# Shaping an antibody Fv against a nuclease domain protein

The target is Phage-Barnase-EndoU-ColicinE5/D-RelE like nuclease 2 domain-containing protein.

Target sequence: MELEEPVLKILRKKYQPSSFIETHCNRYDMAFKTDKEGDAIVLVLGRKDDTGHIKGERFTRRLRQMANGRIVKEYWEHKGKAS

Starting Fv, numbered sequentially along each chain: VH: EVQLVESGGGLVQPGGSLRLSCAASGFTSSNHHMNWVRQAPGKGLEWVGEIYLRNGKTTTHYAESVKGRFTISRDDSKNSLYLQMNSLKTEDTAVYYCARIIDSHDWNDDDDDDDDPWGQGTTVTVSS VL: DIVMTQTPLSLSVTPGQPASISCKSSQSFYEVLLAEELNWVLQKPGQSPQRLIYEASKRASGVPDRFSGSGSGTDFTLKISRVEAEDVGVYYCMQLDSPNTFGQGTKLEIK

Modelled complex:
Amino acid sequence: MELEEPVLKILRKKYQPSSFIETHCNRYDMAFKTDKEGDAIVLVLGRKDDTGHIKGERFTRRLRQMANGRIVKEYWEHKGKAS
Amino acid sequence: EVQLVESGGGLVQPGGSLRLSCAASGFTSSNHHMNWVRQAPGKGLEWVGEIYLRNGKTTTHYAESVKGRFTISRDDSKNSLYLQMNSLKTEDTAVYYCARIIDSHDWNDDDDDDDDPWGQGTTVTVSS
Amino acid sequence: DIVMTQTPLSLSVTPGQPASISCKSSQSFYEVLLAEELNWVLQKPGQSPQRLIYEASKRASGVPDRFSGSGSGTDFTLKISRVEAEDVGVYYCMQLDSPNTFGQGTKLEIK
Repeated sequence: MELEEPVLKILRKKYQPSSFIETHCNRYDMAFKTDKEGDAIVLVLGRKDDTGHIKGERFTRRLRQMANGRIVKEYWEHKGKAS
Repeated sequence: EVQLVESGGGLVQPGGSLRLSCAASGFTSSNHHMNWVRQAPGKGLEWVGEIYLRNGKTTTHYAESVKGRFTISRDDSKNSLYLQMNSLKTEDTAVYYCARIIDSHDWNDDDDDDDDPWGQGTTVTVSS
Repeated sequence: DIVMTQTPLSLSVTPGQPASISCKSSQSFYEVLLAEELNWVLQKPGQSPQRLIYEASKRASGVPDRFSGSGSGTDFTLKISRVEAEDVGVYYCMQLDSPNTFGQGTKLEIK
């Protein structure tokens, strides 16, 4: 399962470090976590149920760097269902 | 063979300063997330801080208990990292380890392997 | 900060018997700790710590296959299928997410 560009655009933004953020994109509810740099690293994407929990899919970001710290690959890896 | 060797521990009075060193060999330390971890006598492991590169920028993070007092730096020409400890407290008494710890979200292929070395530790004692 | 709670804190095992150590994260339902961020570390008596398991279930180089890790979300388990005398030490779970934190440790002893 690949993430759609509107979702990726939200995830590429810089956010408050070490934070939990809830938002939406088109028909999806989104919850994601940022690292110490303010970059999104974990996403739950789906639809909120009656309890306010998002029922959907979980994704993690992978970032590969060269020895000089230059980014050579960034992608989101599908990890299965959220709970 | 990958290896980390700490040095610079000793006895210091409260309020004093001390600088620890960690010499890396067998890999390029600037390519990895490098960490300081401490262990007070009879206690468990406590993370102190880390240093790594993100998009060519050197980044450091610290445990709340040491933030503002401790500074991690490195000298890439010596393949070494340092822990500058200021305003030392008796609670800082511990064995200090440096360690390479892989972060699955932010990693480097060039020197990457399955071996995450820890040093043998250096002892810091803060007492009157 | 994420608190990692280990149980039991001490374990006494007859050689050849299995052992199991639990590690539970304080993260909320929405702040799910991922397996990719969970390591297990062993400190044998008089030695520095060494990595046993990374990404919750992957054995580090040289670690015998009697060690296995599992779990996801907030609950993780380290199992030793047959404890040997060389397995004595303190086992720590460690999470790498924000900030890096250790469990309290589980001391494994031979009965």

Every structure here is a computed model, and every binding outcome a prediction rather than a measurement.

## Candidate 1

If you try heavy-chain Arg54Phe and light-chain Tyr30Asn in the starting design, our template, what do you anticipate? A decline in predicted binding.

Arg54, in CDR-H2, forms salt bridges with target Asp35 and Asp39, while Tyr30, in CDR-L1, rests against target Phe20, Ala31, His53 and Ile54. Losing charge or aromatic bulk could hurt, but the candidate cannot be placed reliably.

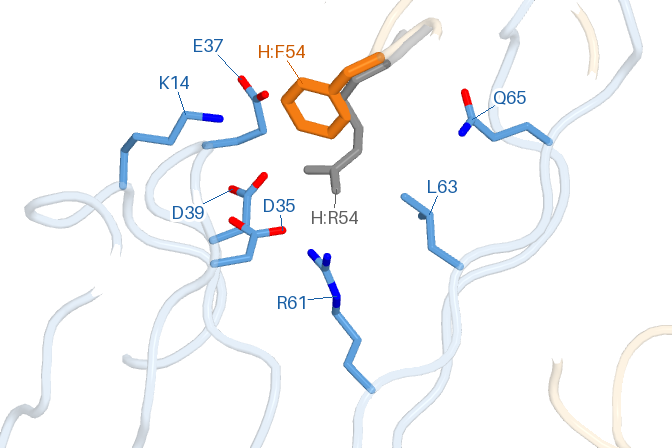
Heavy-chain Arg54Phe overlaid on the template's pose, old side chain gray and new orange, with target residues including Asp35 and Asp39 blue. Each close-up shows one of several predicted models, with close polar atoms joined by dashes; the discussion ignores those that don't recur across predictions.

## Candidate 2

How do heavy-chain His105Tyr and light-chain Glu36Phe alter recognition? Predicted recognition is about the same, so the template stays.

In CDR-H3, tyrosine keeps histidine's contacts with target Ile41 and Thr60 and adds Val42, but loses a hydrogen bond to the target's Arg61 backbone. Phe36 exchanges a salt bridge to target Lys79 for packing. Gains and losses may cancel.

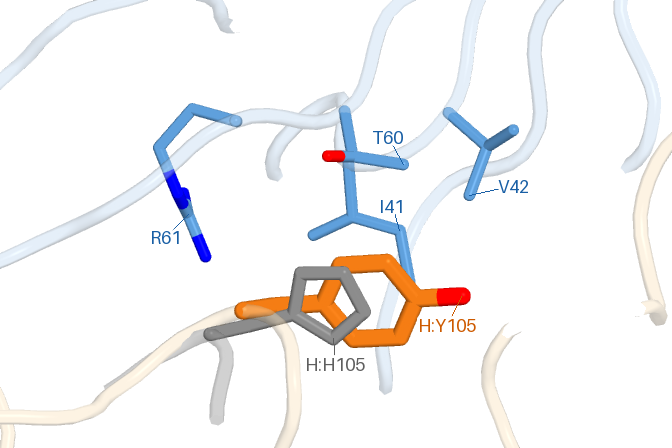
Heavy-chain His105Tyr beside target Ile41, Val42, Thr60 and Arg61.

## Candidate 3

In what direction, if any, do heavy-chain Arg54Gln and Trp107Glu move binding? Downward, the prediction says.

Neutral glutamine cannot reproduce Arg54's salt bridges, and glutamate removes a CDR-H3 ring lying against target Arg62 and Arg64. No dependable complex emerges, and either replacement could be responsible.

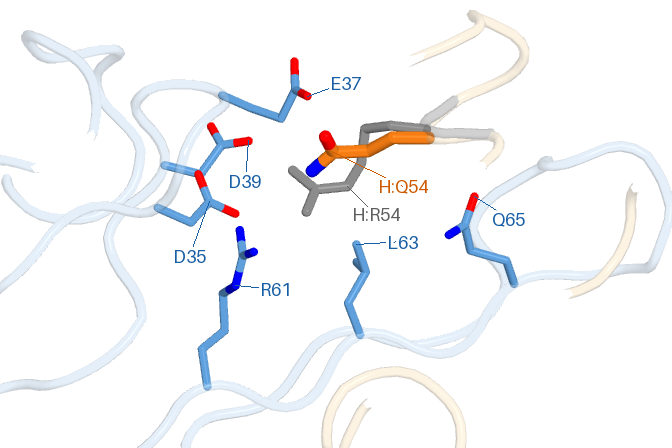
Heavy-chain Arg54Gln overlaid on the template's pose near target Asp35, Glu37 and Asp39.

## Candidate 4

Your verdict on heavy-chain His105Asp with Asp106Gln? Detrimental to predicted binding.

The template sets His105 against target Ile41 and Thr60, and its Asp106 hydrogen-bonds to target Gln65. The new arrangement is uncertain, but a short, charged aspartate plausibly suits that partly hydrophobic patch poorly.

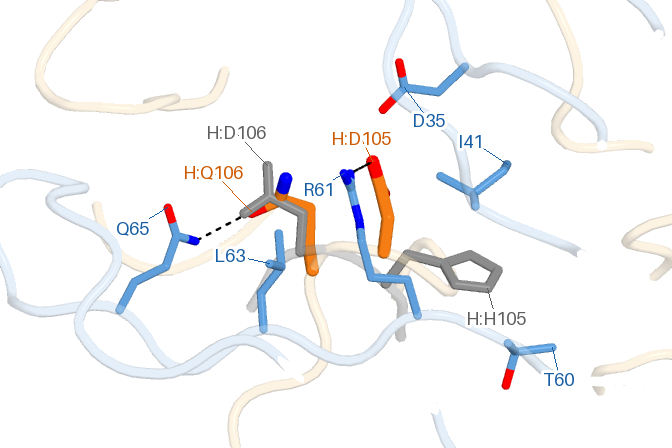
Heavy-chain His105Asp and Asp106Gln with target Ile41, Thr60 and Gln65.

## Candidate 5

What would you expect from heavy-chain Tyr52Asp and Asn108Asp? Modelled binding declines.

Tyr52 hydrogen-bonds to target Glu37, and Asn108 leans on target Gln65. An aspartate at position 52 might repel that glutamate, though there is no trustworthy pose to check.

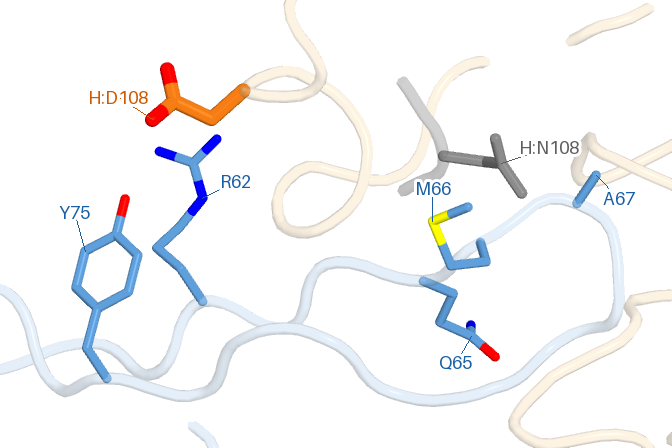
Heavy-chain Asn108Asp overlaid on the template's pose near target Gln65, Met66 and Ala67.

## Candidate 6

What happens to recognition with heavy-chain Asn108Ser and light-chain Glu31Asp? Essentially nothing, by prediction.

The smaller serine nearly loses touch with target Gln65. Asp31 meets target Phe20 and pairs with target Lys33, where glutamate has no stable partner. These shifts may offset each other, and neither is kept.

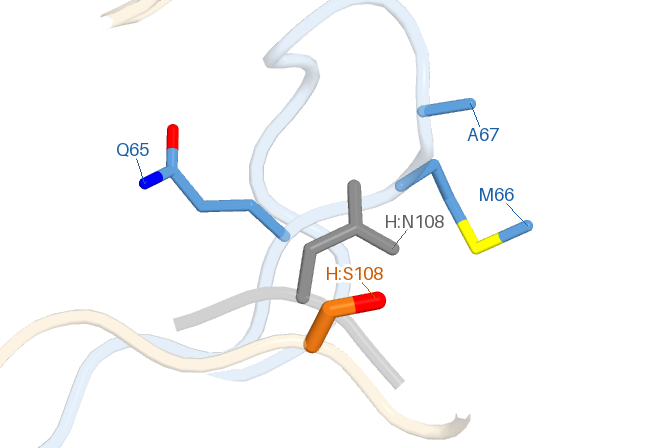
Heavy-chain Asn108Ser beside target Gln65, Met66 and Ala67.

## Candidate 7

Which way, if any, do heavy-chain Arg54Leu and light-chain Tyr30His shift binding? Downward, in the model.

Leucine offers the target's aspartates no positive charge, and histidine offers target Phe20 a smaller ring. The binding mode is unresolved, and these two positions again change together, so their effects remain entangled.

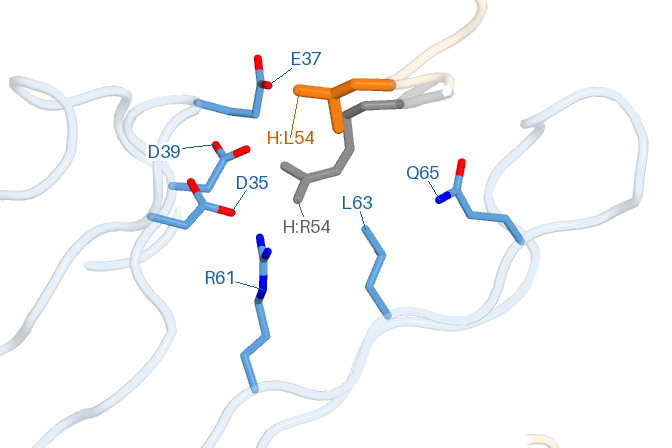
Heavy-chain Arg54Leu overlaid on the template's pose near target Asp35, Glu37 and Asp39.

## Candidate 8

How do you judge heavy-chain Ser104Asp with Trp107Gln? Neutral for predicted binding.

Position 104 loses its backbone hydrogen bond to target Arg62. Gln107 gives up tryptophan's packing and its backbone bond to target Gln65, retaining the one to Leu63. Meanwhile, light-chain Tyr30 gains a hydrogen bond to target Glu22. The large ring appears dispensable here.

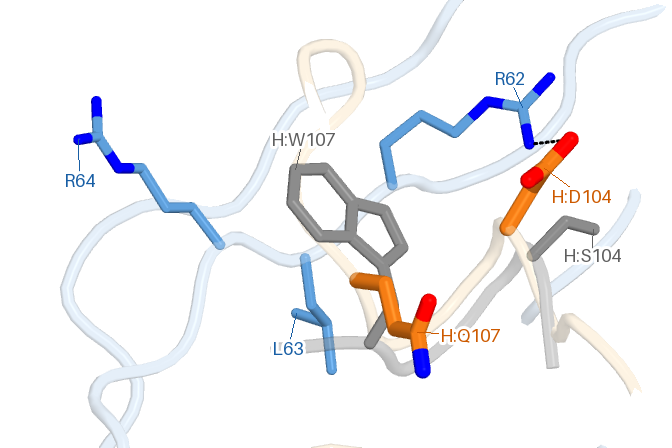
Heavy-chain Trp107Gln and Ser104Asp beside target Arg62, Leu63 and Arg64.

## Candidate 9

Suppose you try heavy-chain Asn31Ser and Trp107Glu: what follows? Predicted binding improves, and this becomes the template.

Glu107 keeps the backbone bond to target Leu63 and contact with Arg64, and adds a hydrogen bond to target Tyr75. An acid plausibly suits this arginine-bearing strand. Ser31, in CDR-H1, only grazes target Ala67, where asparagine sits snugly. Neither replacement is isolated, but Arg54Gln now looks the likelier culprit in candidate 3.

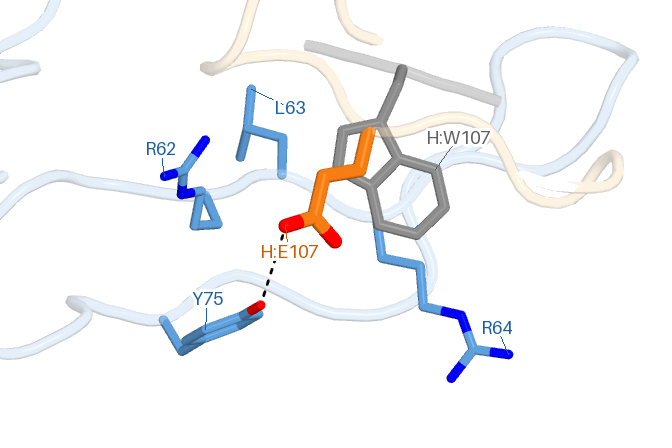
Heavy-chain Trp107Glu with target Arg62, Leu63, Arg64 and Tyr75.

## Candidate 10

How do light-chain Phe29Leu and Asp97Lys affect recognition? Predicted recognition worsens sharply.

Phe29 has no lasting target contact in this template, whereas Asp97, in CDR-L3, forms a salt bridge with target Lys33. Setting lysine against lysine is the probable cause, although no credible complex shows it.

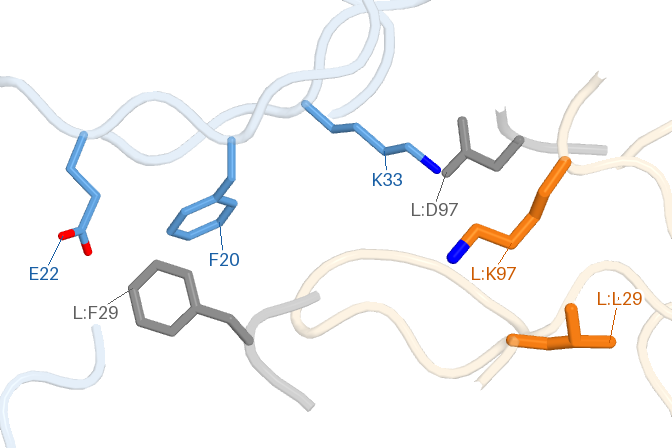
Light-chain Asp97Lys and Phe29Leu with target Phe20, Glu22 and Lys33.

## Candidate 11

Where, if anywhere, do heavy-chain Asp106Ser and light-chain Ser98His take binding? Downward, as computed.

Position 106 only brushes target Leu63 and Gln65 either way. His98 sits more closely than serine against target Ser18 and Lys36, but heavy-chain His105 loses its bond to the target's Arg61 backbone, and light-chain Lys58 approaches the like-charged target Lys79. Those indirect costs may outweigh the added packing.

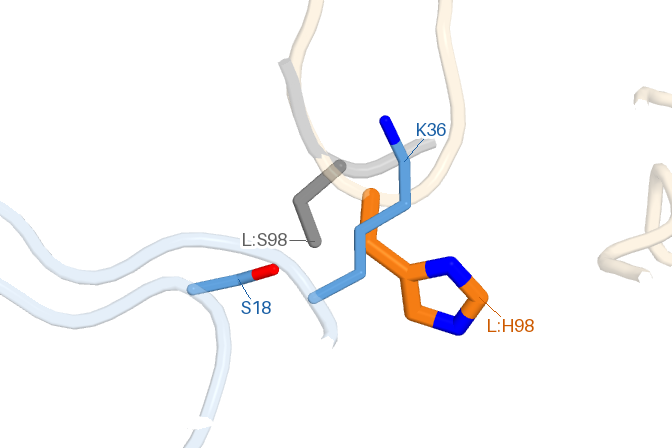
Light-chain Ser98His beside target Ser18 and Lys36.

## Candidate 12

The verdict on heavy-chain Tyr52Arg with light-chain Phe29Asp? Beneficial by prediction, and both enter the template.

Arg52 turns a hydrogen bond with target Glu37 into a salt bridge, despite lying near target Lys36. Heavy-chain Arg54 and Thr59 also gain bonds to that glutamate. Position 29 has no steady partner before or after, so better charge matching at the acidic loop is a likely, though unproven, explanation.

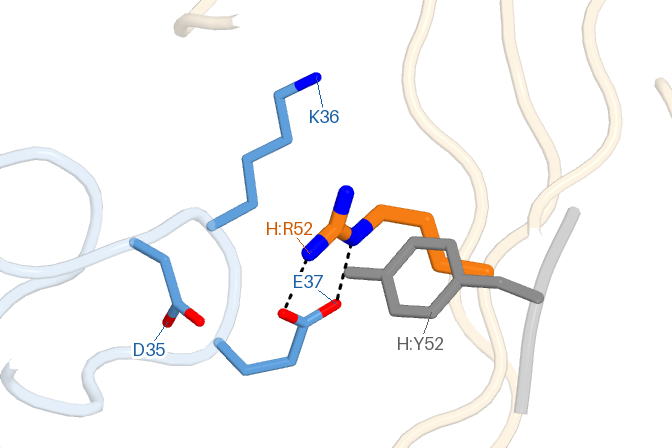
Heavy-chain Tyr52Arg beside target Asp35, Lys36 and Glu37.

## Candidate 13

What do you anticipate from heavy-chain His105Tyr and light-chain Tyr30Phe? A decline in computed binding.

Tyr105 again gains target Val42 and loses the bond to the target's Arg61 backbone. Phe30 still touches target Phe20 but lacks the hydroxyl that bonds to target Glu22. Since candidate 2 tolerates Tyr105, suspicion leans toward the missing hydroxyl.

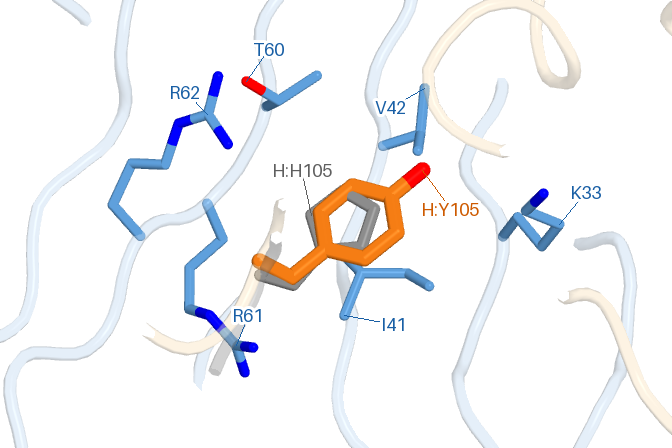
Heavy-chain His105Tyr with target Ile41, Val42, Thr60 and Arg61.

## Candidate 14

How does recognition respond to heavy-chain Arg54Val and Thr59Lys? It is predicted to worsen greatly.

Arg54 now bridges target Asp35, Glu37 and Asp39, and Thr59 hydrogen-bonds to the same glutamate. The candidate finds no convincing pose, plausibly because short, uncharged valine cannot serve this acidic cluster, though Lys59 may contribute.

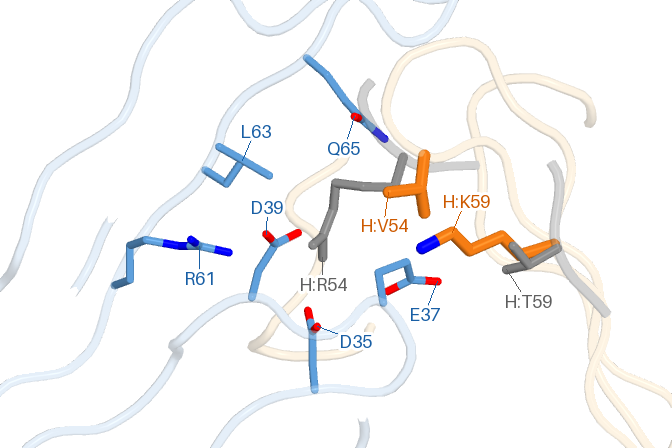
Heavy-chain Arg54Val and Thr59Lys overlaid on the template's pose near target Asp35, Glu37 and Asp39.

## Candidate 15

In what direction, if any, do heavy-chain Leu53Phe and Asp109Asn move binding? Predicted binding stays put, as does the template.

Phe53 keeps a backbone bond to target Gln65 and adds packing there. Asn109 trades a salt bridge with target Arg64 for contact with that residue and Met66, while heavy-chain Asn55 loses its backbone bond to target Gly69. The exchange seems roughly even.

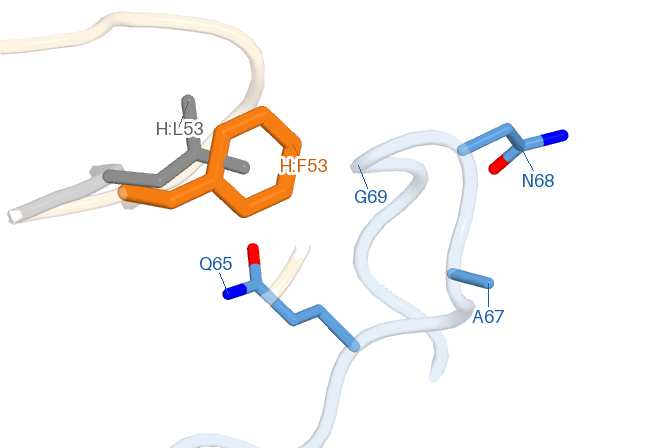
Heavy-chain Leu53Phe beside target Gln65, Ala67, Asn68 and Gly69.

## Candidate 16

Your call on heavy-chain Asn55Leu with His105Asp? Strongly detrimental to modelled binding.

Asn55 makes backbone bonds with target Gln65 and Gly69, and leucine might distort this stretch of CDR-H2. Asp105 again removes the ring beside target Ile41, echoing candidate 4. Without a reliable structure, both explanations are tentative.

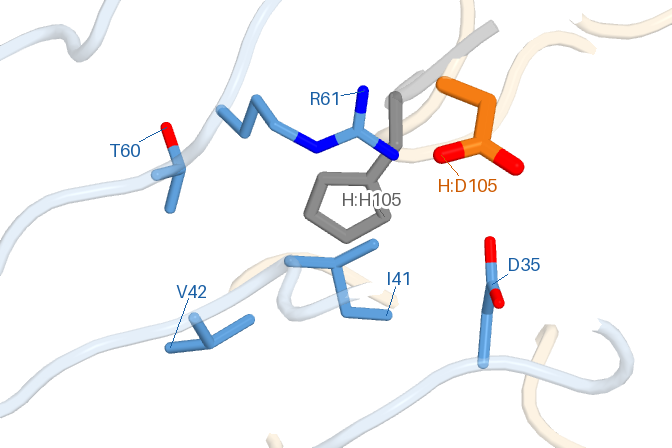
Heavy-chain His105Asp with target Asp35, Ile41 and Thr60.

## Candidate 17

If you combine heavy-chain His105Tyr and Asp106Ile, what do you expect? Predicted binding improves, and both are kept.

Tyr105 now hydrogen-bonds to target Asp35 and nestles against Ile41 and Leu63, leaving histidine's contacts with target Thr60 and Arg61. Ile106 lies against target Leu63 and Gln65, where aspartate makes little contact. Because earlier candidates carrying Tyr105 bring no gain, the hydrophobic neighbor may help directly or by repositioning the ring.

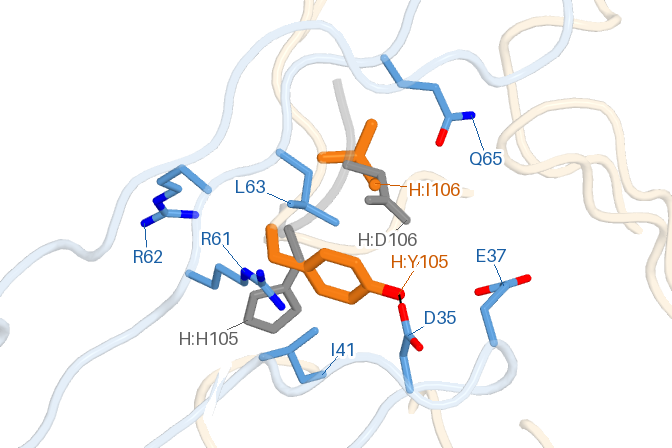
Heavy-chain His105Tyr and Asp106Ile with target Asp35, Ile41, Leu63 and Gln65.

## What does this target want?

Candidate 17 is the best overall, predicted to bind far better than the start, with moderate confidence in its interface. It carries heavy-chain Asn31Ser, Tyr52Arg, His105Tyr, Asp106Ile and Trp107Glu, plus light-chain Phe29Asp.

Final Fv: VH: EVQLVESGGGLVQPGGSLRLSCAASGFTSSSHHMNWVRQAPGKGLEWVGEIRLRNGKTTTHYAESVKGRFTISRDDSKNSLYLQMNSLKTEDTAVYYCARIIDSYIENDDDDDDDDPWGQGTTVTVSS VL: DIVMTQTPLSLSVTPGQPASISCKSSQSDYEVLLAEELNWVLQKPGQSPQRLIYEASKRASGVPDRFSGSGSGTDFTLKISRVEAEDVGVYYCMQLDSPNTFGQGTKLEIK

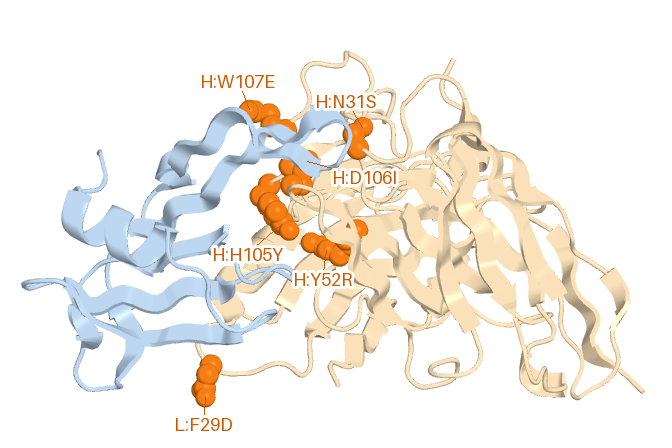
The final complex, target pale blue and binder pale orange, with side chains that differ from the start as orange spheres.

The predictions favor arginines at heavy-chain 52 and 54, facing the target's acidic loop from Asp35 to Asp39. Along the target strand from Arg62 to Gln65, they favor CDR-H3 backbone pairing, with a ring at heavy-chain 105, a hydrophobic neighbor at 106 and glutamate at 107. On the light chain, they favor keeping Tyr30 against target Phe20 and Asp97 opposite target Lys33.

Replacements come in pairs, so individual roles remain inferences. Still, the predictions argue against removing heavy-chain Arg54, placing aspartate at heavy-chain 52 or 105, replacing light-chain Tyr30, or reversing the charge of light-chain Asp97.